# Substitutions in a nanobody modelled against a Moraxella cuniculi SH3 domain-containing protein

The target was an SH3 domain-containing protein from Moraxella cuniculi.

Target sequence: MKIIKPLILGSVLTLSSGIASQVNAGTGGWCTVVNARTPLNIRIAPGAENPIIGTLKNGSPVTQDYITYYDSKGRTWKYISQPSSSIEGYVRAKYLKCKD

Starting nanobody, numbered sequentially along the chain: QVQLVESGGGLVQAGGSLRLSCAASGSIFSIRLAGWYRQAPGKQRDFLAVIFSSGRTFYADSVKGRFTISRDNAKNTAYLQMNSLKVEDTAVYYCAATLRSSDSGAYWGQGTQVTVSS

This is the structural model for those sequences.
Amino acid sequence: MKIIKPLILGSVLTLSSGIASQVNAGTGGWCTVVNARTPLNIRIAPGAENPIIGTLKNGSPVTQDYITYYDSKGRTWKYISQPSSSIEGYVRAKYLKCKD
Amino acid sequence: QVQLVESGGGLVQAGGSLRLSCAASGSIFSIRLAGWYRQAPGKQRDFLAVIFSSGRTFYADSVKGRFTISRDNAKNTAYLQMNSLKVEDTAVYYCAATLRSSDSGAYWGQGTQVTVSS
Repeated sequence: MKIIKPLILGSVLTLSSGIASQVNAGTGGWCTVVNARTPLNIRIAPGAENPIIGTLKNGSPVTQDYITYYDSKGRTWKYISQPSSSIEGYVRAKYLKCKD
Repeated sequence: QVQLVESGGGLVQAGGSLRLSCAASGSIFSIRLAGWYRQAPGKQRDFLAVIFSSGRTFYADSVKGRFTISRDNAKNTAYLQMNSLKVEDTAVYYCAATLRSSDSGAYWGQGTQVTVSS
């Protein structure tokens, strides 16, 4: 896995609504990363202003918590977990195709 | 009201160690993700480390091998163990966390000063 360091860290916290629940590996809720021409950023919280904590290659399988999170601009995010790497965090929902 | 309370900063000689703590006080919700950042005067805030709910960690290259992030879920607290401190580590250190709550936004601590003297 390649971790992309933030080059510019503005500590801008955004509030978003939603209930977050961690989904166990091996349950339903599988998604695949789609349309990611560059590695998809994983962030510590919903919102593109929040620090990057990892990336996912296009085609990567992840699990979701079935909750859609919104950032301050109304964009949709998903909390994902990758069981094979134990990586987790928030990604833009538009880059996921989920079963169910 | 949830507050992240940082502690453990102070003055230390180069080569020394400090342990920072970040407690999520006032919340019945556990920490989901926690991270540590720092900001030196006149500079932007830098990412240092993150710990996932799984316990997996990731570090900025500048601190890898010297700093260790950990968590104690029973105390709802994250830690940053800082070893082999250098003068360039002098900064205000901040924690940030996302809680397992209806509000999934990140919270920030107030910051704690770390000063490393030569």

All structures and binding outcomes described here are predictions from modelling, not measurements.

Round 1. Leu33Phe/Gly35Ala/Tyr107Trp was predicted to impair binding relative to the starting nanobody, the first parent. In CDR1, Leu33 had rested against target Ile44, Tyr79 and Tyr90, and Gly35 had grazed Ile44, while CDR3 Tyr107 had no consistent contact. The variant could not be placed reliably. Larger CDR1 side chains may have crowded this hydrophobic patch, but no single substitution could be blamed.

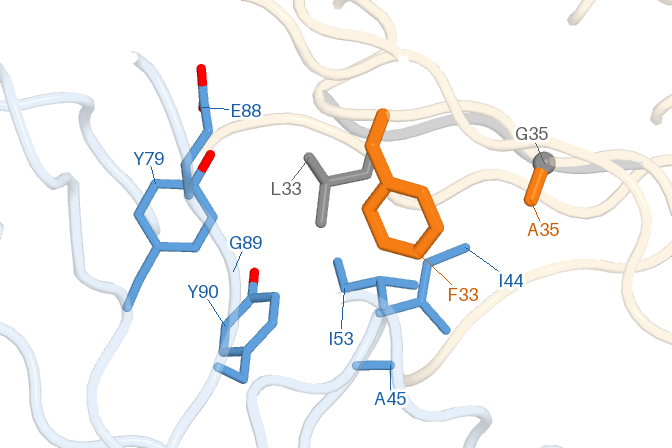
Leu33Phe/Gly35Ala overlaid on the parent's pose, with old side chains gray, new ones orange and target residues, including Ile44, Tyr79 and Tyr90, blue. These views use one predicted model apiece and draw its polar contacts as dashes; the description keeps to bonds found in a majority of the models.

Round 2. Computed binding went down with Leu33Lys/Gly35Thr/Arg56Asp/Arg100His. Lysine brought a charge to the nonpolar contact made by binder Leu33. Aspartate reversed the charge of CDR2 Arg56, which had hydrogen-bonded to the backbone of target Ser85 and lain against Ser86. Either change could have been costly, although no dependable model of the complex emerged.

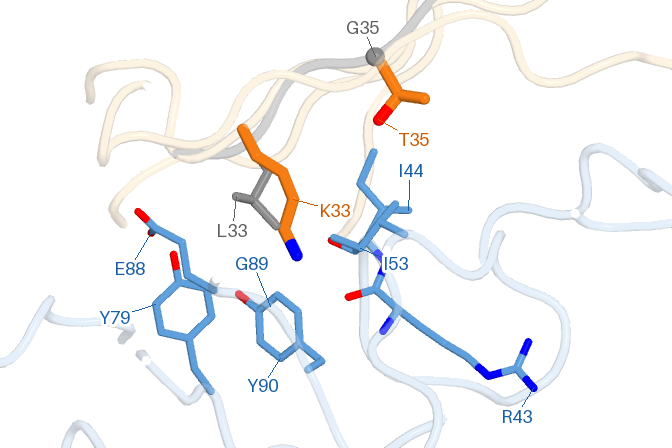
Leu33Lys/Gly35Thr on the parent's pose, near target Ile44, Tyr79 and Tyr90.

Round 3. Arg32Ser/Phe52His/Phe58Leu underperformed in silico. CDR1 Arg32 had formed a salt bridge with target Asp65, hydrogen bonds with Tyr69 and Tyr90, and a packing contact with Tyr79. CDR2 Phe52 had covered target Ile53, Ile87 and Glu88. Serine lacks arginine's reach and charge, and histidine is more polar than phenylalanine, so both sites may have suffered; the new arrangement was uncertain.

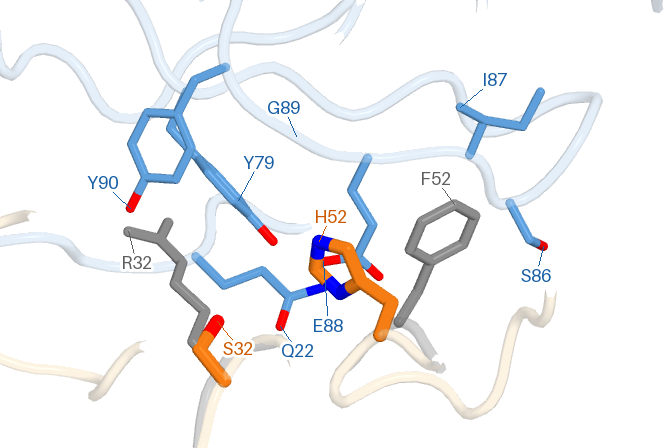
Arg32Ser/Phe52His on the parent's pose, near target Tyr79, Ile87, Glu88 and Tyr90.

Round 4. Gly35Leu alone was predicted to destabilize the complex. The glycine had sat just within reach of target Ile44, and the leucine variant had no convincing binding mode. There was probably too little room for a bulky side chain, even beside a hydrophobic partner.

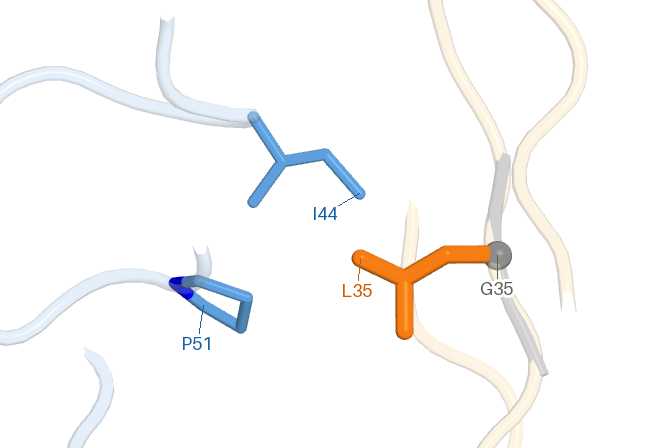
Gly35Leu on the parent's pose, near target Ile44 and Pro51.

Round 5. With Arg32Ile, the modelled interaction got weaker. Isoleucine can supply neither the salt bridge to target Asp65 nor side-chain hydrogen bonds to the nearby tyrosines. Although its own contacts were unresolved, this single substitution suggested that hydrophobic bulk could not replace arginine's long, charged side chain.

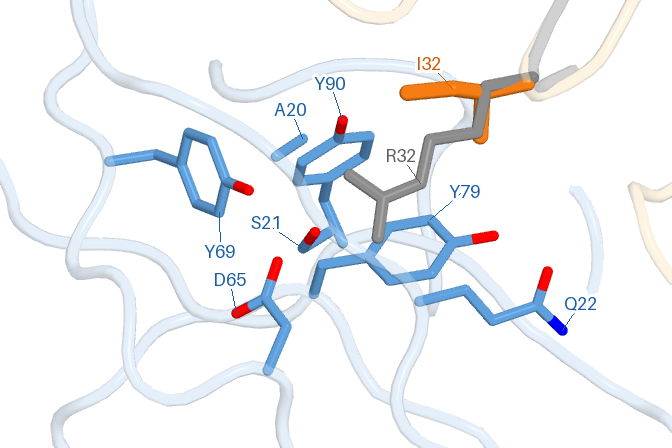
Arg32Ile on the parent's pose, near target Asp65, Tyr69, Tyr79 and Tyr90.

Round 6. Arg32Thr/Ser54Arg/Arg56Gln lowered computed binding. Besides removing two contacting arginines, it replaced CDR2 Ser54, which had hydrogen-bonded to target Glu88 through both backbone and hydroxyl. An arginine there could in principle pair with the glutamate, but the model was too uncertain to show this.

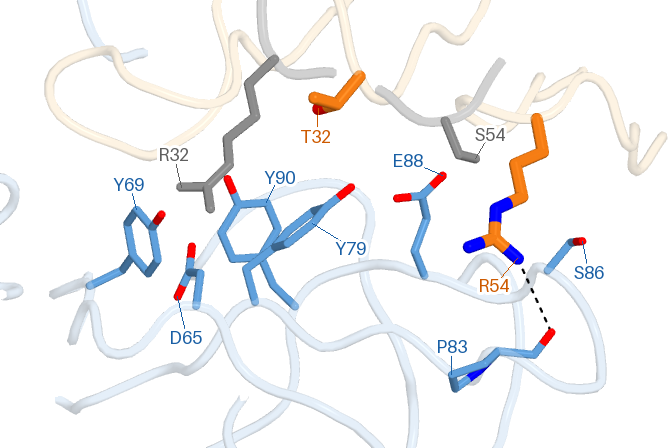
Arg32Thr/Ser54Arg with target Asp65, Tyr69 and Glu88.

Round 7. Arg32Val/Ser53Asn/Ser102Ala/Tyr107Asp was predicted to impair binding. Target Asp65 again lost its arginine partner, and CDR2 Ser53, a hydrogen-bond donor to target Glu88, was also replaced. Neither CDR3 position had made regular contact. No trustworthy pose was obtained, and the loss of binder Arg32 may alone have accounted for the decline.

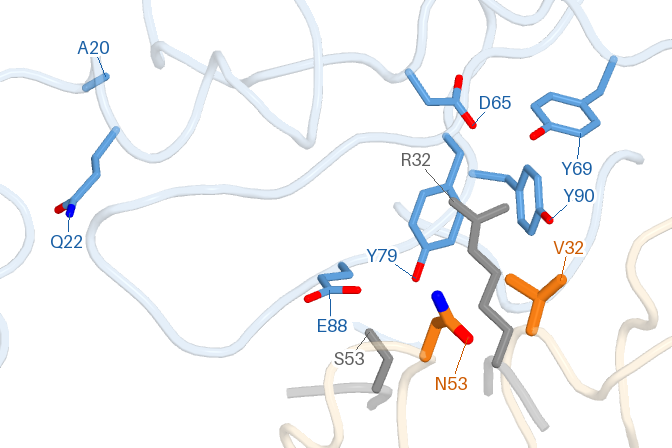
Arg32Val/Ser53Asn with target Asp65, Tyr79 and Glu88.

Round 8. The modelled interaction weakened with Leu33Ser/Ser101Trp/Ala106Phe, leaving the starting design as the parent. A small polar residue replaced the leucine facing target Ile44, Tyr79 and Tyr90, while aromatics entered CDR3 positions that had made little or no contact. The variant's placement was doubtful, but peripheral bulk apparently did not make up for the smaller central side chain.

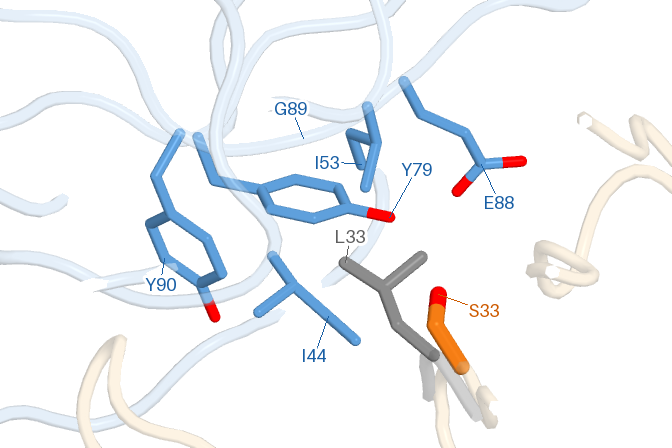
Leu33Ser on the parent's pose, near target Ile44, Tyr79 and Tyr90.

Round 9. Computed binding went up sharply with Ala34Val/Phe52Tyr/Phe58Leu/Leu99Phe, which became the parent. Binder Tyr52 kept the ring's contacts with target Ile53, Ile87 and Glu88 and added a hydrogen bond to the Ile53 backbone. The nanobody shifted, bringing its Leu33 against target Ile53 as well. Binder Val34 and Leu58 only brushed the surface, and Phe99 had no consistent contact. Better seating around target Ile53 may have helped, but the four substitutions were not separated.

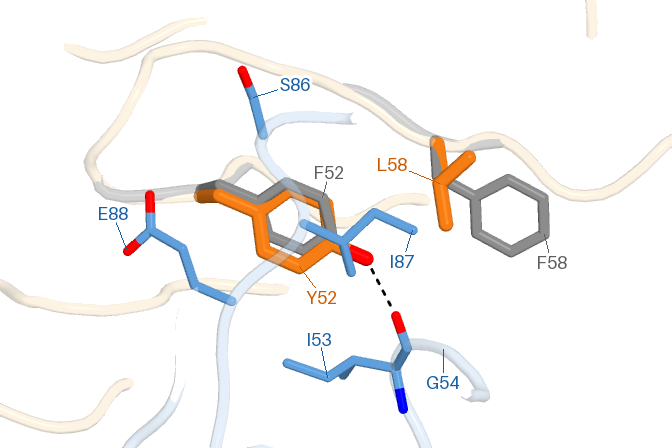
Phe52Tyr/Phe58Leu near target Ile53, Ile87 and Glu88, with the earlier binder overlaid on the new pose.

Round 10. Asp103Thr underperformed the new parent in silico and was set aside. The CDR3 aspartate had lacked a regular partner, and threonine only skimmed target Ile67 and Tyr69. Meanwhile, binder Ser104 lost its packing against target Pro46 and Tyr69. In this background, the loop seemed to give up more than it gained.

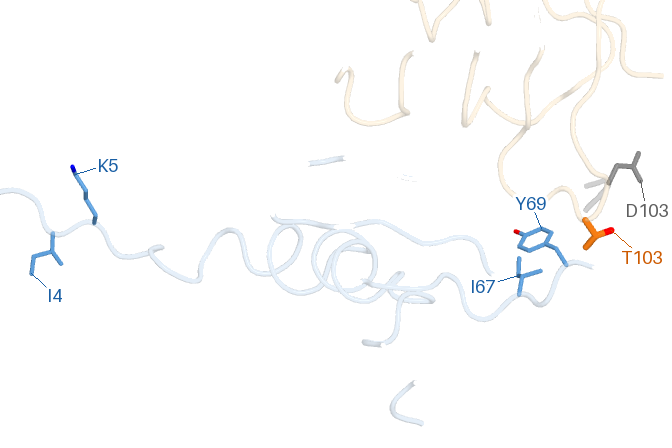
Asp103Thr with target Ile67 and Tyr69.

Round 11. Tyr52Leu was predicted to improve binding and was carried forward. Leucine retained only the packing against target Glu88, giving up the hydrogen bond and the contacts with Ile53 and Ile87. As the pose shifted, binder Leu33, Phe47 and Val50 gained contacts with target Glu88, Pro51 and Ile44, respectively. Binder Leu33 also left target Ile53 and Tyr79, and binder Arg32 lost its bond to target Tyr90. The smaller side chain may have allowed a better overall fit, and the tyrosine's hydrogen bond appeared dispensable.

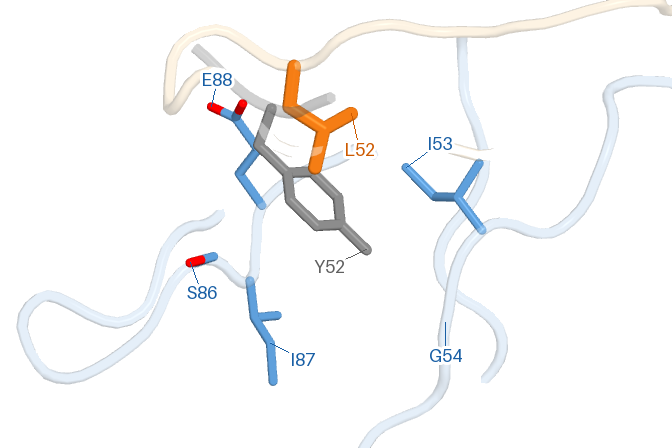
Tyr52Leu with target Ile53, Ile87 and Glu88.

Round 12. Val34Ala/Ser102His/Asp103Thr strengthened the modelled interaction and became the parent. Binder Thr103 now lay against target Tyr69 and formed a backbone-to-backbone hydrogen bond with target Tyr70, while binder Ser104 lost its contacts with that residue. Binder Arg100 exchanged a bond to the target Asp65 backbone for one from its own backbone to target Tyr69, and framework Tyr37 gained contact with target Pro51. The nanobody's His102 touched only lightly, and its restored Ala34 had no stable contact. Since Asp103Thr alone had been unfavorable in round 10, its effect probably depended on the accompanying substitutions or the Leu52 background.

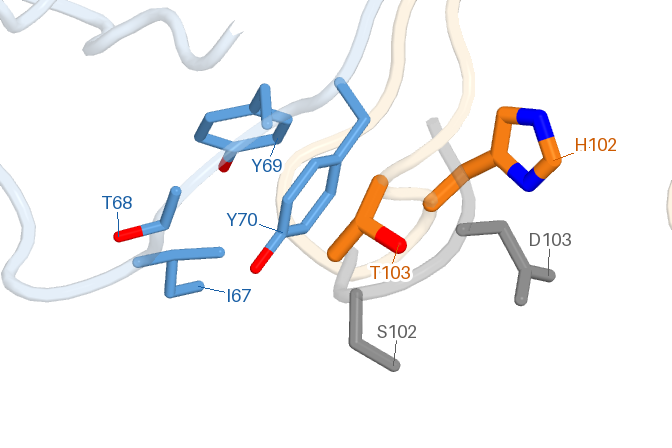
Ser102His/Asp103Thr with target Ile67, Thr68, Tyr69 and Tyr70.

Round 13. Leu33Ala/Ser53Gln/Leu58Asn/Thr103Asn was predicted to destabilize the complex severely. Binder Ala33 reached target Ile44 but no longer Glu88 or Tyr90. Gln53 lost the bonds to target Glu88, and Asn103 disengaged from target Tyr69 and Tyr70. The nanobody moved, and its Arg32 lost the salt bridge and tyrosine contacts. New hydrogen bonds from binder Asn58 and Tyr37 to the target backbone, with extra packing on target Ile53, evidently did not compensate.

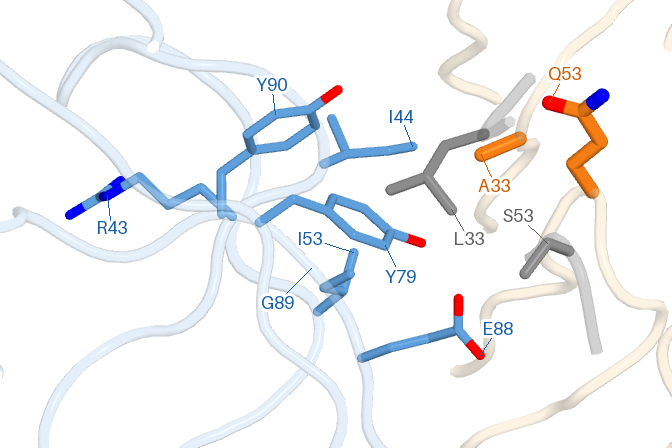
Leu33Ala/Ser53Gln with target Ile44, Glu88 and Tyr90.

Round 14. Arg32Phe sent computed binding steeply down. The parent's arginine had engaged target Asp65, Tyr69 and Tyr79, whereas the variant could not be positioned with confidence. An aromatic ring might suit neighbouring tyrosines, but it cannot pair with aspartate. As in round 5, charge and hydrogen bonding appeared to matter here.

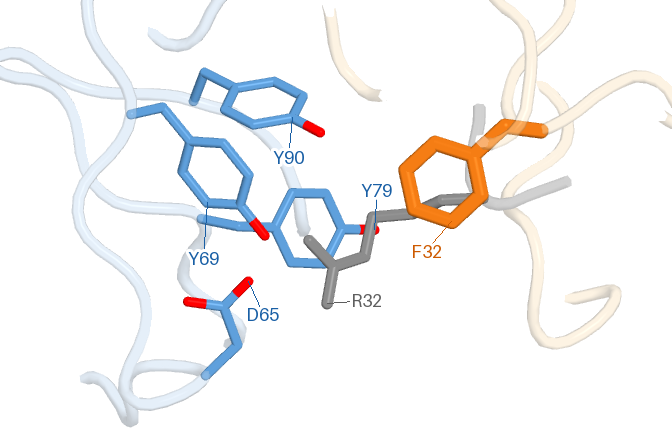
Arg32Phe with target Asp65, Tyr69, Tyr79 and Tyr90.

Round 15. The modelled interaction became much weaker with Leu33Met/Phe99Leu/Arg100Trp. Binder Leu33 had fitted against target Ile44, Glu88 and Tyr90, and binder Arg100 had contacted target Ile67 and Tyr69; position 99 had been marginal. Flexible methionine or bulky tryptophan may have disturbed these fits, but without a reliable structure the cause remained open.

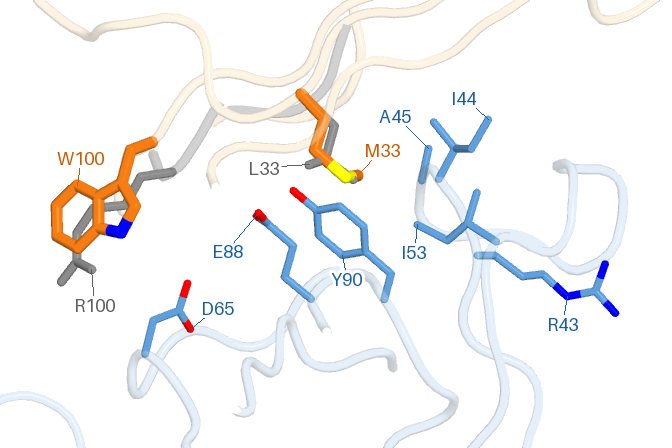
Leu33Met/Arg100Trp on the parent's pose, near target Ile44, Asp65, Glu88 and Tyr90.

Round 16. Leu52Arg/Ser54Asp/Arg56Phe/Thr103Gln underperformed in silico by a wide margin. All four original residues had touched the target, with binder Leu52 and Ser54 both meeting target Glu88. Aspartate at position 54 could have repelled that glutamate, although the variant gave no credible pose and the other substitutions may have mattered as much.

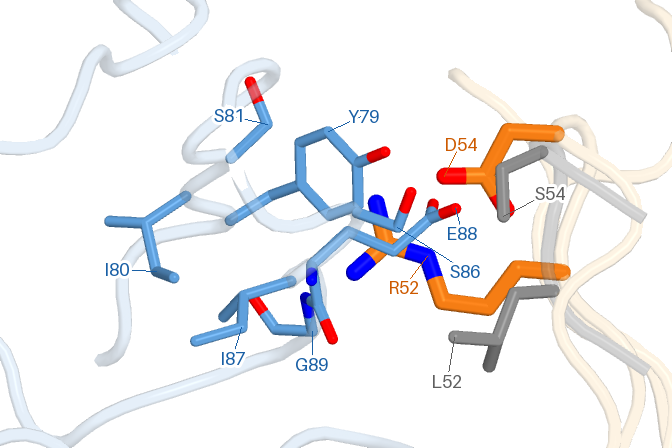
Leu52Arg/Ser54Asp on the parent's pose, near target Ser86, Ile87 and Glu88.

Round 17. Ser54Phe left computed binding essentially unchanged, and the parent was retained. Phenylalanine gave up the hydroxyl's hydrogen bond to target Glu88 but kept the backbone bond, and it spread across target Ser81, Pro83, Ser86 and Glu88. The added packing plausibly offset the lost polar contact.

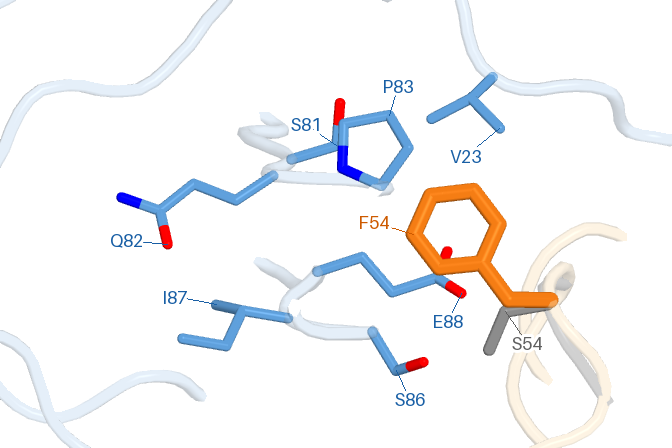
Ser54Phe near target Ser81, Pro83, Ser86 and Glu88, with the earlier binder overlaid on the new pose.

The best design came from round 12 and was predicted to bind far better than the start, with a confidently modelled interface. Its net substitutions were Phe52Leu/Phe58Leu/Leu99Phe/Ser102His/Asp103Thr.

Final sequence: QVQLVESGGGLVQAGGSLRLSCAASGSIFSIRLAGWYRQAPGKQRDFLAVILSSGRTLYADSVKGRFTISRDNAKNTAYLQMNSLKVEDTAVYYCAATFRSHTSGAYWGQGTQVTVSS

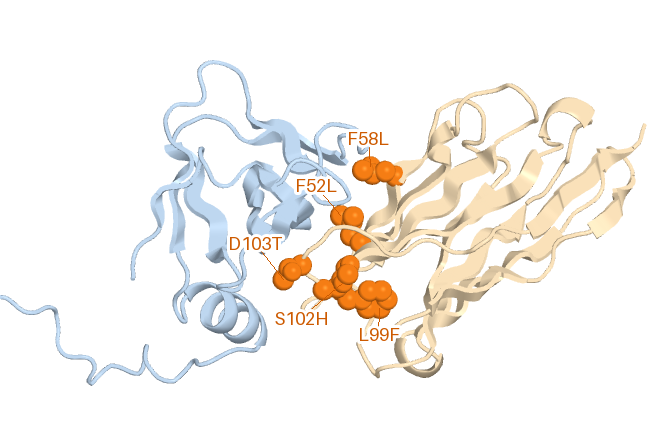
The final complex, with the target pale blue, the nanobody pale orange and side chains that differ from the start as orange spheres.

Against this target, the predictions favored a CDR1 with arginine at position 32, reaching target Asp65, Tyr69 and Tyr79, and leucine at 33, fitting against target Ile44, Glu88 and Tyr90. In CDR2 they favored leucine over tyrosine at 52, with hydrogen bonds from serines 53 and 54 to target Glu88; position 54 also tolerated phenylalanine, which kept the backbone bond. In the preferred CDR3, Arg100 and Thr103 supplied packing and backbone hydrogen bonds along target Ile67, Tyr69 and Tyr70, although the threonine's value seemed to depend on context, and Thr98 bonded to target Tyr90. Nonpolar contacts from binder Tyr37, Phe47, Val50 and Leu58 covered target Pro51, Ile44 and Ile53.

The predictions argued most directly against hydrophobic replacements for binder Arg32 and against leucine in place of Gly35. Replacing binder Leu33, enlarging Ser53 or placing a charge at position 54 was also disfavored, though only ever tested alongside other substitutions.